# Design review: a nanobody against a MaoC-like domain-containing protein

The surface covered by this nanobody was a patch of strands and neighbouring loops on a MaoC-like domain-containing protein from Chloroflexota. Lysine, arginine and glutamate side chains lay along the strands, while the loops mixed charged and polar groups with leucine, proline and phenylalanine. Nothing here was measured: all structures and outcomes were computed predictions.

Target sequence: MTSYQPRGLHYEDFEIGYSMKTIGRTITETDIVNFAGLSGDFNRIHTDAVYAAKDSFGQRVAHGMLVQSIATGLAVQSGIMEGTVLAFRELTCKFSLPIFIGDTVHVELEVIDKKLFRRLGGGNIVIKYAVMNQDEKAVQRGEWVMLIKSRE

Starting nanobody: EVQLLESGGGEVQPGGSLRLSCAASGFTIGNYNSSWYRQAPGKQREWVSVIFDDGFTLYAESVKGRFTISRDNAKNTLYLQMSSLRAEDTAVYYCTSIVHLGPSLGDYREYWGQGTLVTVKP

Here is the predicted structure of the unmutated complex.
Amino acid sequence: MTSYQPRGLHYEDFEIGYSMKTIGRTITETDIVNFAGLSGDFNRIHTDAVYAAKDSFGQRVAHGMLVQSIATGLAVQSGIMEGTVLAFRELTCKFSLPIFIGDTVHVELEVIDKKLFRRLGGGNIVIKYAVMNQDEKAVQRGEWVMLIKSRE
Amino acid sequence: EVQLLESGGGEVQPGGSLRLSCAASGFTIGNYNSSWYRQAPGKQREWVSVIFDDGFTLYAESVKGRFTISRDNAKNTLYLQMSSLRAEDTAVYYCTSIVHLGPSLGDYREYWGQGTLVTVKP
């Protein structure tokens, strides 16, 4: 019998230049409705199909923060941070393309820097990420700084 | 008028190299994200690589380590340096750019070149 072993990489395992691509996830109307309810962001471009049809987007658009939240979830689902994330410390994001209902996103990421903080039991891993749509066009990009557990 | 014009395609032996160029006119290529795609006969178009406006690059797994995307802003030209070419790299190669026409993220155009053929033969 084999016990479950968490898949997460430790600080030492994240070499500069490490890269990976997540699985995809389709953004649904339900995702947008739930995020509006959770966040309180009921801006009409997300929630009012009649209004959005007249807007420059032409249809309801996903919240930028919903897509960012799903992106971090995809990275977690890959297992690289399973059981080893101490904190999500910093986030930057440039928004470049909209995501509509039915679009599919995945994340491509690369470790570009790291710094150990022994007092914290881990170190910062600086991850440059891009959220890509089904056509491999970047819709968001930026950096995540994750405090990752050290093996010691 | 916005145009993208690919060149540099041709016939090459396996293991060989080619450099594709994509000359942009009507916009400044360095201000936007630009990509290469390819389409082999009878197959769906597949993404090859992207270079972002800040110079960061990403590659499809099938070409990582063999292909290098770059651009020359002075010449307003995107490049794809291909090395260690294989038969499965045979395709028509297209360059694209996403050009924003205003401040709204919905106000953009995707421009495509007409393509350049790369054939890898023994």
């Amino acid at each position: 019998m084999t016990s479950y072993q968490p898949r997460g990489l430790h600080y030492e395992d994240f070499e500069i230049g490490y890269s990976m691509k997540t699985i995809g996830r389709t953004i649904t109307e339900t995702d947008i409705v739930n995020f509006a309810g959770l966040s309180g962001d009921f801006n009409r471009i997300h929630t009012d199909a009649v209004y959005a049809a007249k807007d420059s987007f032409g249809q309801r658009v996903a919240h930028g923060m919903l897509v960012q939240s799903i992106a971090t979830g995809l990275a977690v689902q890959s297992g690289i941070m399973e059981g080893t994330v101490l904190a999500f410390r910093e986030l930057t994001c440039k928004f470049s393309l909209p995501i509509f209902i039915g679009d599919t996103v995945h994340v491509e990421l690369e470790v570009i820097d790291k710094k150990l903080f022994r007092r914290l039991g881990g170190g910062n891993i600086v991850i440059k990420y891009a959220v890509m749509n089904q056509d491999e066009k970047a819709v968001q990009r930026g950096e995540w700084v994750m405090l990752i557990k050290s093996r010691e | 008028e916005v145009q993208l014009l690919e060149s540099g395609g041709g016939e090459v032996q396996p293991g060989g190299s080619l450099r594709l160029s994509c000359a942009a006119s009507g916009f400044t290529i360095g201000n936007y994200n630009s990509s290469w795609y390819r389409q082999a006969p009878g197959k769906q178009r597949e993404w090859v690589s992207v270079i972002f406006d800040d110079g960061f690059t990403l590659y499809a797994e099938s070409v990582k380590g063999r292909f290098t995307i770059s651009r020359d802003n002075a010449k307003n030209t995107l490049y794809l340096q291909m090395s260690s070419l294989r038969a499965e790299d045979t395709a028509v190669y297209y360059c694209t750019s996403i050009v924003h026409l205003g401040p709204s993220l919905g106000d953009y155009r995707e421009y495509w070149g007409q393509g350049t053929l790369v054939t890898v033969k023994p």

Numbering is sequential along each chain and follows no antibody scheme. In the starting model, the binder's CDR2 loop lay against the strands, where its Asp53 and Asp54 formed salt bridges with the target's Lys94, Lys128 and Arg141. CDR3 covered target Ser56, Phe57 and the stretch from Phe95 to Pro98, and joined the binder's framework residue Tyr37 around target Lys137. Each variant was compared with its parent, the best design at that point.

## Variant 1: p.Phe52Tyr

Introduced into CDR2, p.Phe52Tyr was predicted to be a large setback for binding. The parent's Phe52 packed against target Ala130, Ala138 and Arg141, whereas the variant could not be placed reliably. The added hydroxyl may have been hard to accommodate against this partly nonpolar patch. Phe52 stayed.

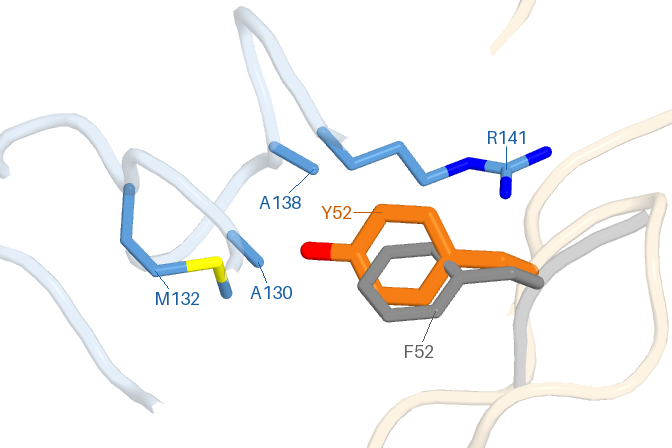
The p.Phe52Tyr swap laid onto the parent's pose, with the old side chain in gray, the new one in orange, and target Ala130, Met132, Ala138 and Arg141 in blue. Each close-up shows one of several predicted models, with close polar atoms joined by dashes; the description keeps to bonds found in a majority of the models.

## Variant 2: p.Tyr108Asp

The p.Tyr108Asp variant was predicted to bind far less tightly than the parent. In CDR3, Tyr108 had rested on target Leu97 and Pro98, and with aspartate no dependable complex emerged. A short, charged side chain was probably a poor cover for these hydrophobic residues. The swap was dropped.

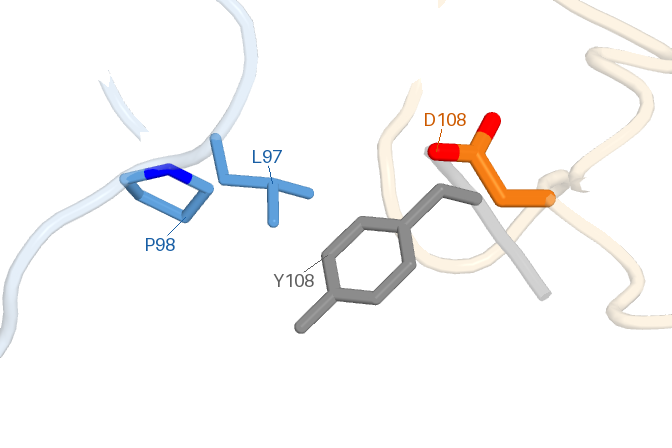
The p.Tyr108Asp swap beside target Leu97 and Pro98.

## Variant 3: p.Glu110Asp

The CDR3 swap p.Glu110Asp was a computed improvement on the parent. Binder Glu110 had both packed against target Lys137 and formed a salt bridge with it, and aspartate kept only the salt bridge. Being a methylene shorter, it may have held the charge pair with less flexibility to lose, though the contacts alone did not explain the gain. This variant became the parent.

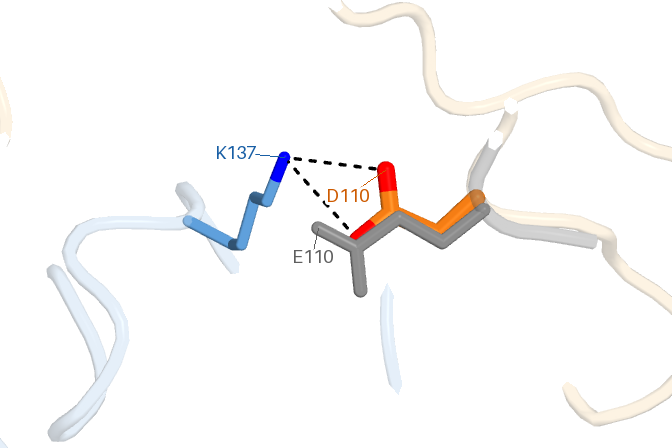
The p.Glu110Asp swap next to target Lys137.

## Variant 4: p.Tyr108Asn

In the p.Tyr108Asn variant, the binder's predicted hold on the target was much weaker. Replacing the ring that covered target Leu97 and Pro98 again left the binding mode uncertain. Because asparagine is neutral, lost hydrophobic surface seemed a better explanation than charge for both results at this position. Tyr108 was retained.

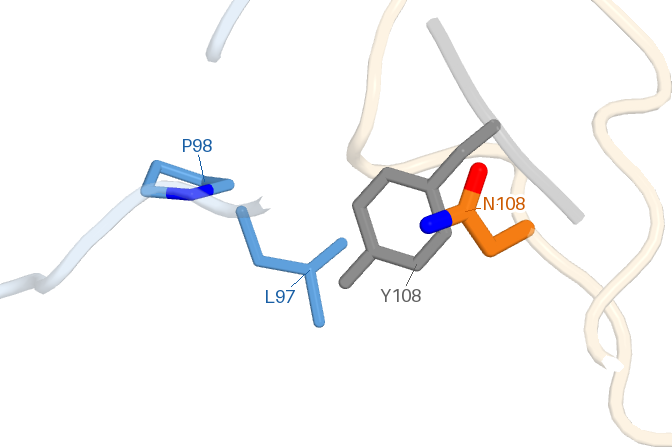
The p.Tyr108Asn swap with target Leu97 and Pro98.

## Variant 5: p.Asn33Arg

Placed in CDR1, p.Asn33Arg was a major setback for modelled binding. Asn33 had only grazed target Ser96, Ala138 and Arg141, and the arginine variant gave no trustworthy pose. A long, positive side chain may have been crowded here, or repelled by target Arg141. The parent was unchanged.

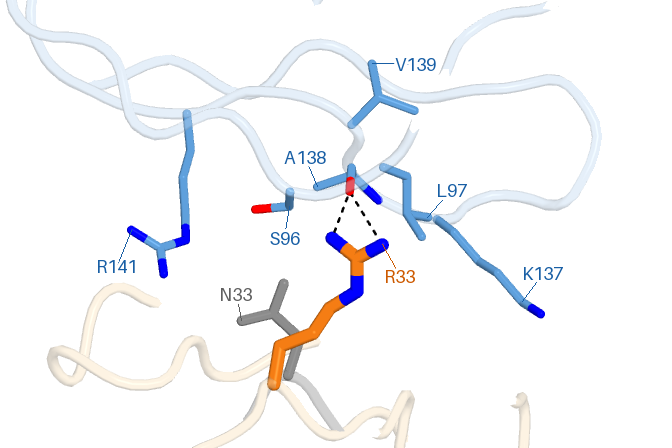
The p.Asn33Arg swap among target Ser96, Leu97, Lys137, Ala138, Val139 and Arg141.

## Variant 6: p.Phe56Trp

The p.Phe56Trp variant was predicted to bind far more tightly than the parent. In CDR2, Phe56 had packed only against target Lys128. Tryptophan kept that contact, spread onto target Glu110, Tyr129, Ala130 and Arg141, and formed a hydrogen bond with that glutamate. Elsewhere, binder His100 gained packing against target Ser96.

An indole offers a broader face than a phenyl ring, along with an NH donor. Both plausibly suited strands where the aliphatic stems of charged residues lay beside a carboxylate. Trp56 was carried forward with Asp110.

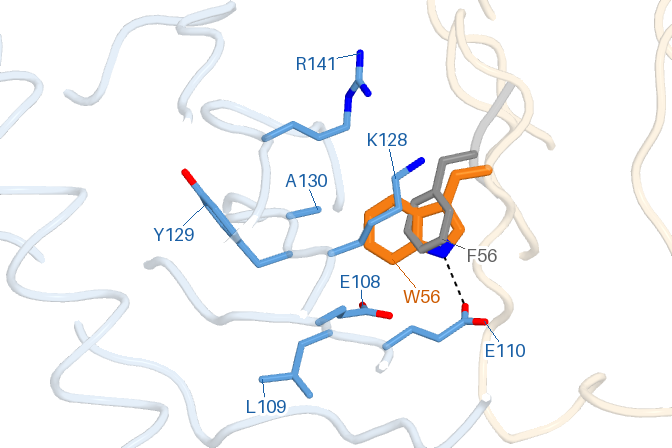
The p.Phe56Trp swap with target Glu108, Leu109, Glu110, Lys128, Tyr129, Ala130 and Arg141.

## Variant 7: p.Tyr108Met

Against the new parent, p.Tyr108Met was a predicted regression. Methionine still packed against target Leu97 but lost the tyrosine's contact with Pro98. The penalty was milder than those of the short polar replacements, suggesting that a flexible hydrophobic chain did part of the ring's job. It was not kept.

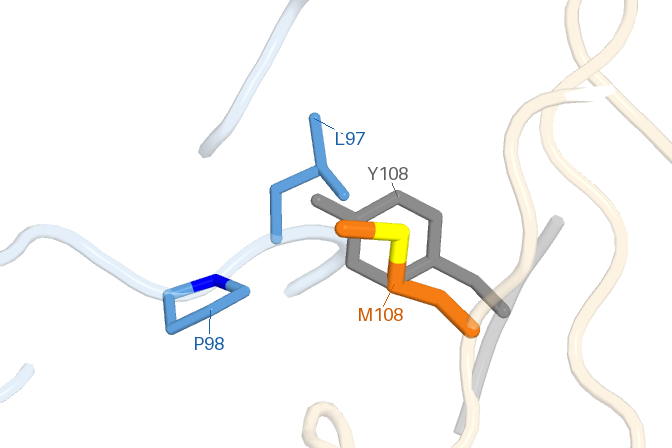
The p.Tyr108Met swap alongside target Leu97 and Pro98.

## Variant 8: p.Asp110Trp

With p.Asp110Trp, the binder's computed grip on the target was far weaker. The swap removed the carboxylate that paired with target Lys137, and the model settled on no reliable arrangement. Loss of the charge, the added bulk or both could have been responsible. Binder Asp110 remained.

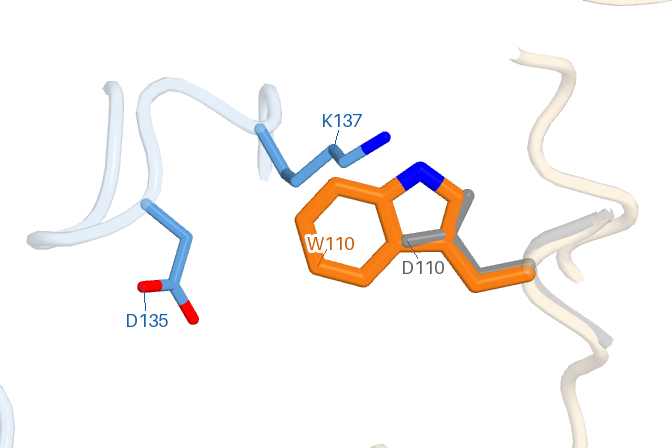
The p.Asp110Trp swap laid onto the parent's pose near target Asp135 and Lys137.

## Variant 9: p.Leu105Val

Introduced into CDR3, p.Leu105Val was predicted to be neutral for binding. Leucine had packed against target Phe57, Phe95 and Ser96. Valine kept these partners and added Leu97 and Pro98, while binder Ser104 lost its hydrogen bond to target Ser56. The gains and the loss may have cancelled, and the parent kept Leu105.

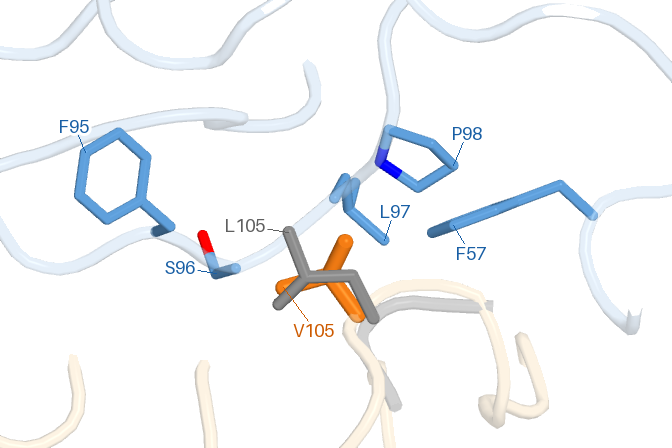
The p.Leu105Val swap with target Phe57, Phe95, Ser96, Leu97 and Pro98.

## Variant 10: p.Leu105Asn

The p.Leu105Asn variant was expected to bind about as tightly as the parent. Asparagine gave up the leucine's packing against target Phe57 and Phe95, but formed a hydrogen bond to the Phe95 backbone and lay against Ser96 and Leu97. An accessible backbone apparently let a polar side chain stand in for a hydrophobic one. The swap was not adopted.

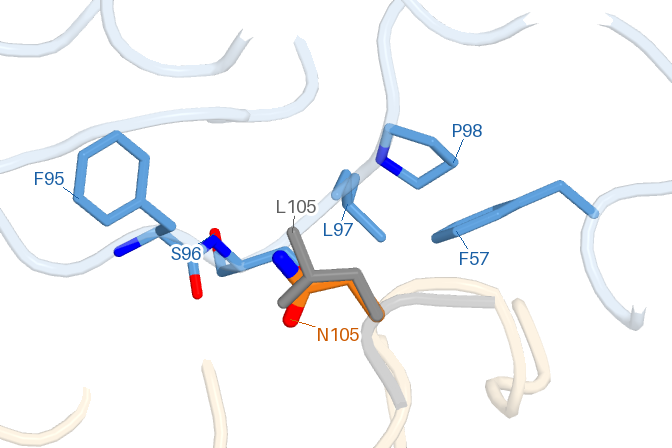
The p.Leu105Asn swap beside target Phe57 and the stretch from Phe95 to Pro98.

## Variant 11: p.Trp56Asn

The p.Trp56Asn swap was a steep computed regression from the parent. Tryptophan had supplied a hydrogen bond to target Glu110 and broad packing across the strands, and without it the binder's placement was uncertain. Asparagine can also donate a hydrogen bond, so the indole's reach and area probably mattered. Trp56 stayed.

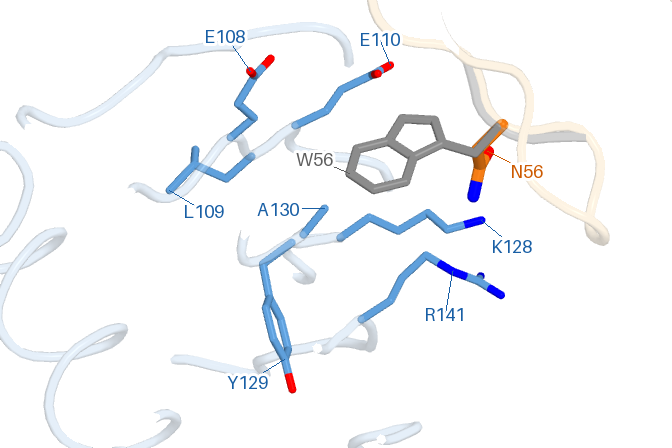
The p.Trp56Asn swap laid onto the parent's pose, with target residues including Glu110, Lys128, Tyr129, Ala130 and Arg141.

## Variant 12: p.Asn33Gln

In the p.Asn33Gln variant, the binder's modelled hold on the target was stronger. Asn33 merely brushed target Arg141 in this parent, whereas glutamine packed against target Ala138 and formed a hydrogen bond to its backbone. The extra methylene seemed to bring the amide within reach without arginine's charge or bulk. Gln33 joined Trp56 and Asp110 in the parent.

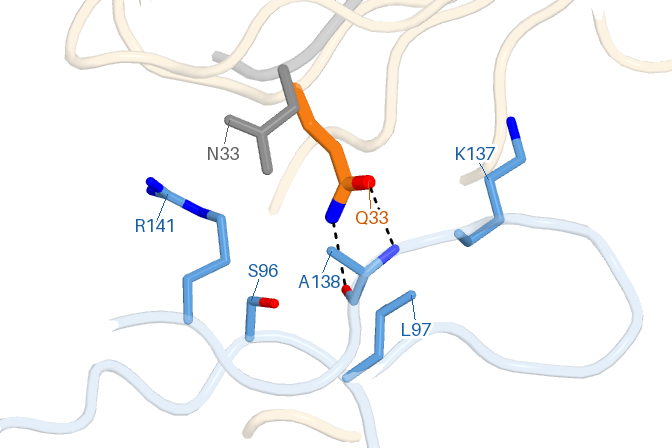
The p.Asn33Gln swap among target Ser96, Leu97, Lys137, Ala138 and Arg141.

## Variant 13: p.Gly106Val

Made in CDR3, p.Gly106Val was a neutral change for predicted binding. Glycine had made only glancing contact with target Ser56 and Phe57, while valine packed against both and against Pro98. Its neighbours adjusted: binder Leu105 traded target Phe57 for Leu97 and Pro98, binder Ile98 lost its packing against Leu97, and binder Ser104 lost its hydrogen bond to Ser56. Contacts appeared to be redistributed with no net benefit, and Gly106 stayed.

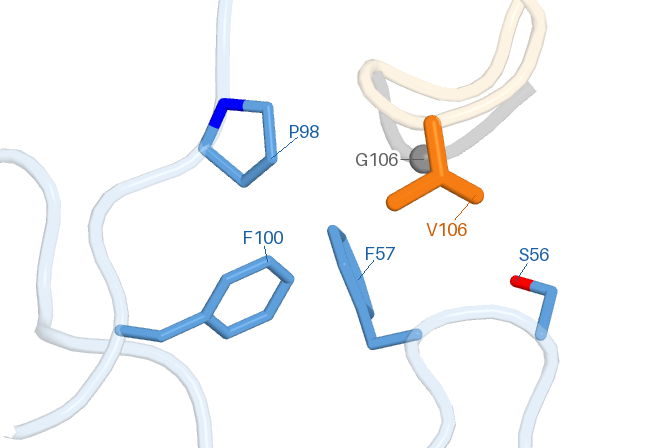
The p.Gly106Val swap with target Ser56, Phe57, Pro98 and Phe100.

## Variant 14: p.Gly106Trp

The p.Gly106Trp variant was predicted to bind less tightly than the parent. Tryptophan packed against target Phe57, which glycine had scarcely reached, but binder Leu105 lost that contact and binder Ser104 lost its hydrogen bond to target Ser56. Valine had incurred these losses too, so the difference may have been that the bulkier ring brought less compensating packing. The swap was discarded.

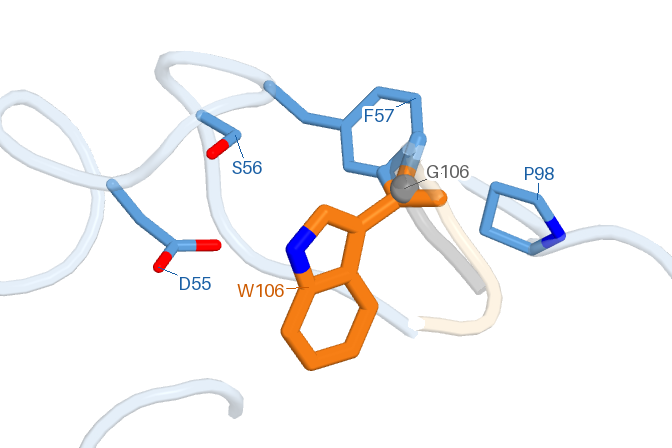
The p.Gly106Trp swap near target Asp55, Ser56, Phe57 and Pro98.

## Variant 15: p.Phe52Gln

Relative to the parent, p.Phe52Gln was a large predicted regression. The ring's packing against target Ala138 and Arg141 gave way to hydrogen bonds with Ser96 and Arg141. Binder Trp47 and Trp56 gained packing against target Met132 and Arg141 respectively, and the backbone of binder Thr57 formed a hydrogen bond with target Lys128.

However, the salt bridges from binder Asp53 to target Arg141 and from binder Asp54 to target Lys128 disappeared, as did the hydrogen bond from Trp56 to target Glu110. This suggested that the phenyl ring helped position the rest of CDR2. Phe52 was retained.

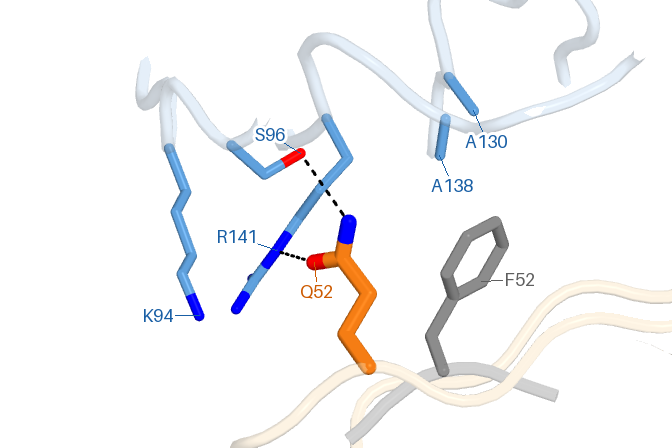
The p.Phe52Gln swap with target Lys94, Ser96, Ala130, Ala138 and Arg141.

## Variant 16: p.Leu105Arg

With p.Leu105Arg, the binder's hold on the target was computed to be weaker. Arginine kept the contact with target Phe57 and formed a salt bridge with target Asp55, while the backbone of binder Gly106 gained a hydrogen bond to target Ser56. The leucine's packing against target Phe95 and Ser96 was lost, along with that of binder His100 against Ser96. Leucine, valine and asparagine had all engaged this segment, so leaving it probably cost more than the salt bridge returned. Leu105 remained.

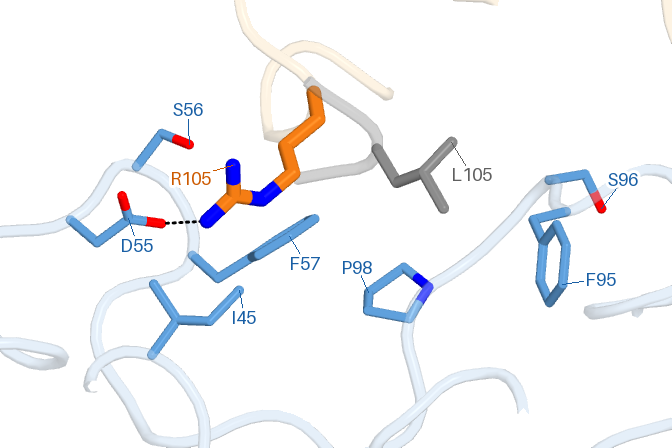
The p.Leu105Arg swap among target Ile45, Asp55, Ser56, Phe57, Phe95, Ser96 and Pro98.

## Variant 17: p.Phe52Tyr

Introduced into the parent carrying Gln33, Trp56 and Asp110, p.Phe52Tyr was a setback for predicted binding, though a smaller one than in the starting design. Tyrosine packed against target Ala138 and Arg141 just as phenylalanine did, so the contacts did not explain the drop. Partial burial of an unpaired hydroxyl was one possibility. The swap was not kept.

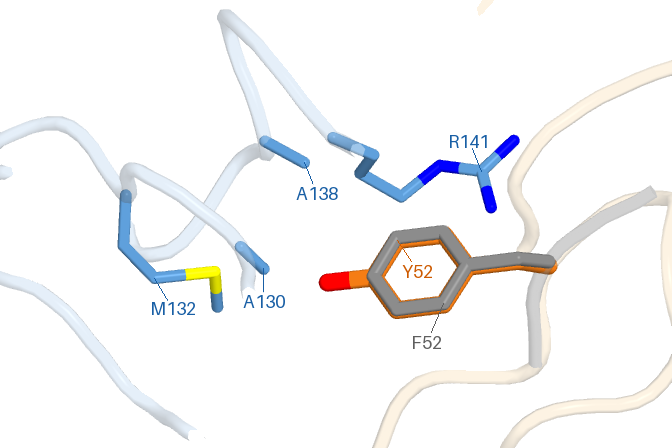
The p.Phe52Tyr swap beside target Ala130, Met132, Ala138 and Arg141.

## The resulting design: p.Asn33Gln, p.Phe56Trp and p.Glu110Asp

The best design overall carried these three swaps, one in each CDR. It was predicted to bind far better than the starting nanobody, and its interface was modelled with confidence.

Final nanobody: EVQLLESGGGEVQPGGSLRLSCAASGFTIGNYQSSWYRQAPGKQREWVSVIFDDGWTLYAESVKGRFTISRDNAKNTLYLQMSSLRAEDTAVYYCTSIVHLGPSLGDYRDYWGQGTLVTVKP

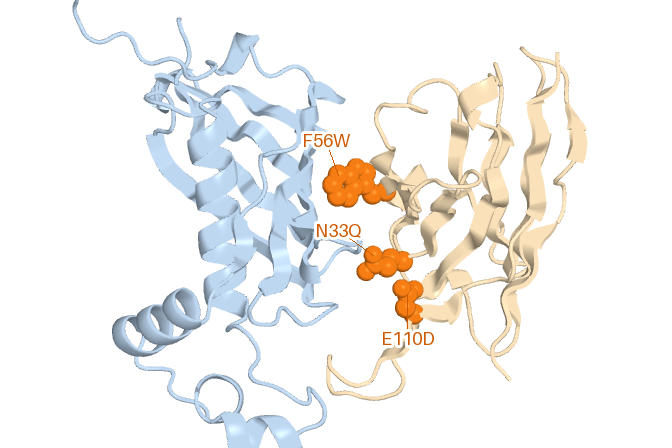
The whole final complex, with the target in pale blue, the binder in pale orange and the side chains that differ from the start as orange spheres.

## What the predictions favored

Over the target's strands, the predictions favored aromatic and acidic side chains in CDR2. Tryptophan at binder position 56 gave the largest gain, covering target Lys128 to Ala130 and bonding to target Glu110. Position 52 did best with phenylalanine against target Ala138 and Arg141. Binder Asp53 and Asp54 paired with the basic residues nearby, although neither was varied.

Over the loops, the models preferred a short acid at binder position 110 for target Lys137, glutamine at position 33 for the backbone of target Ala138, and tyrosine at position 108 for target Leu97 and Pro98. Binder Tyr37, Thr96 and Ile98 also surrounded Lys137, but their importance went untested. There was more latitude at binder position 105, which accepted leucine, valine or asparagine, and at 106, which accepted glycine or valine.

The predictions argued against tyrosine or glutamine at binder position 52, asparagine at 56, arginine at 33 or 105, tryptophan at 106 or 110, and loss of the ring at 108. New contacts were most useful for predicted binding when they extended a side chain's reach and left the neighbouring interactions in place.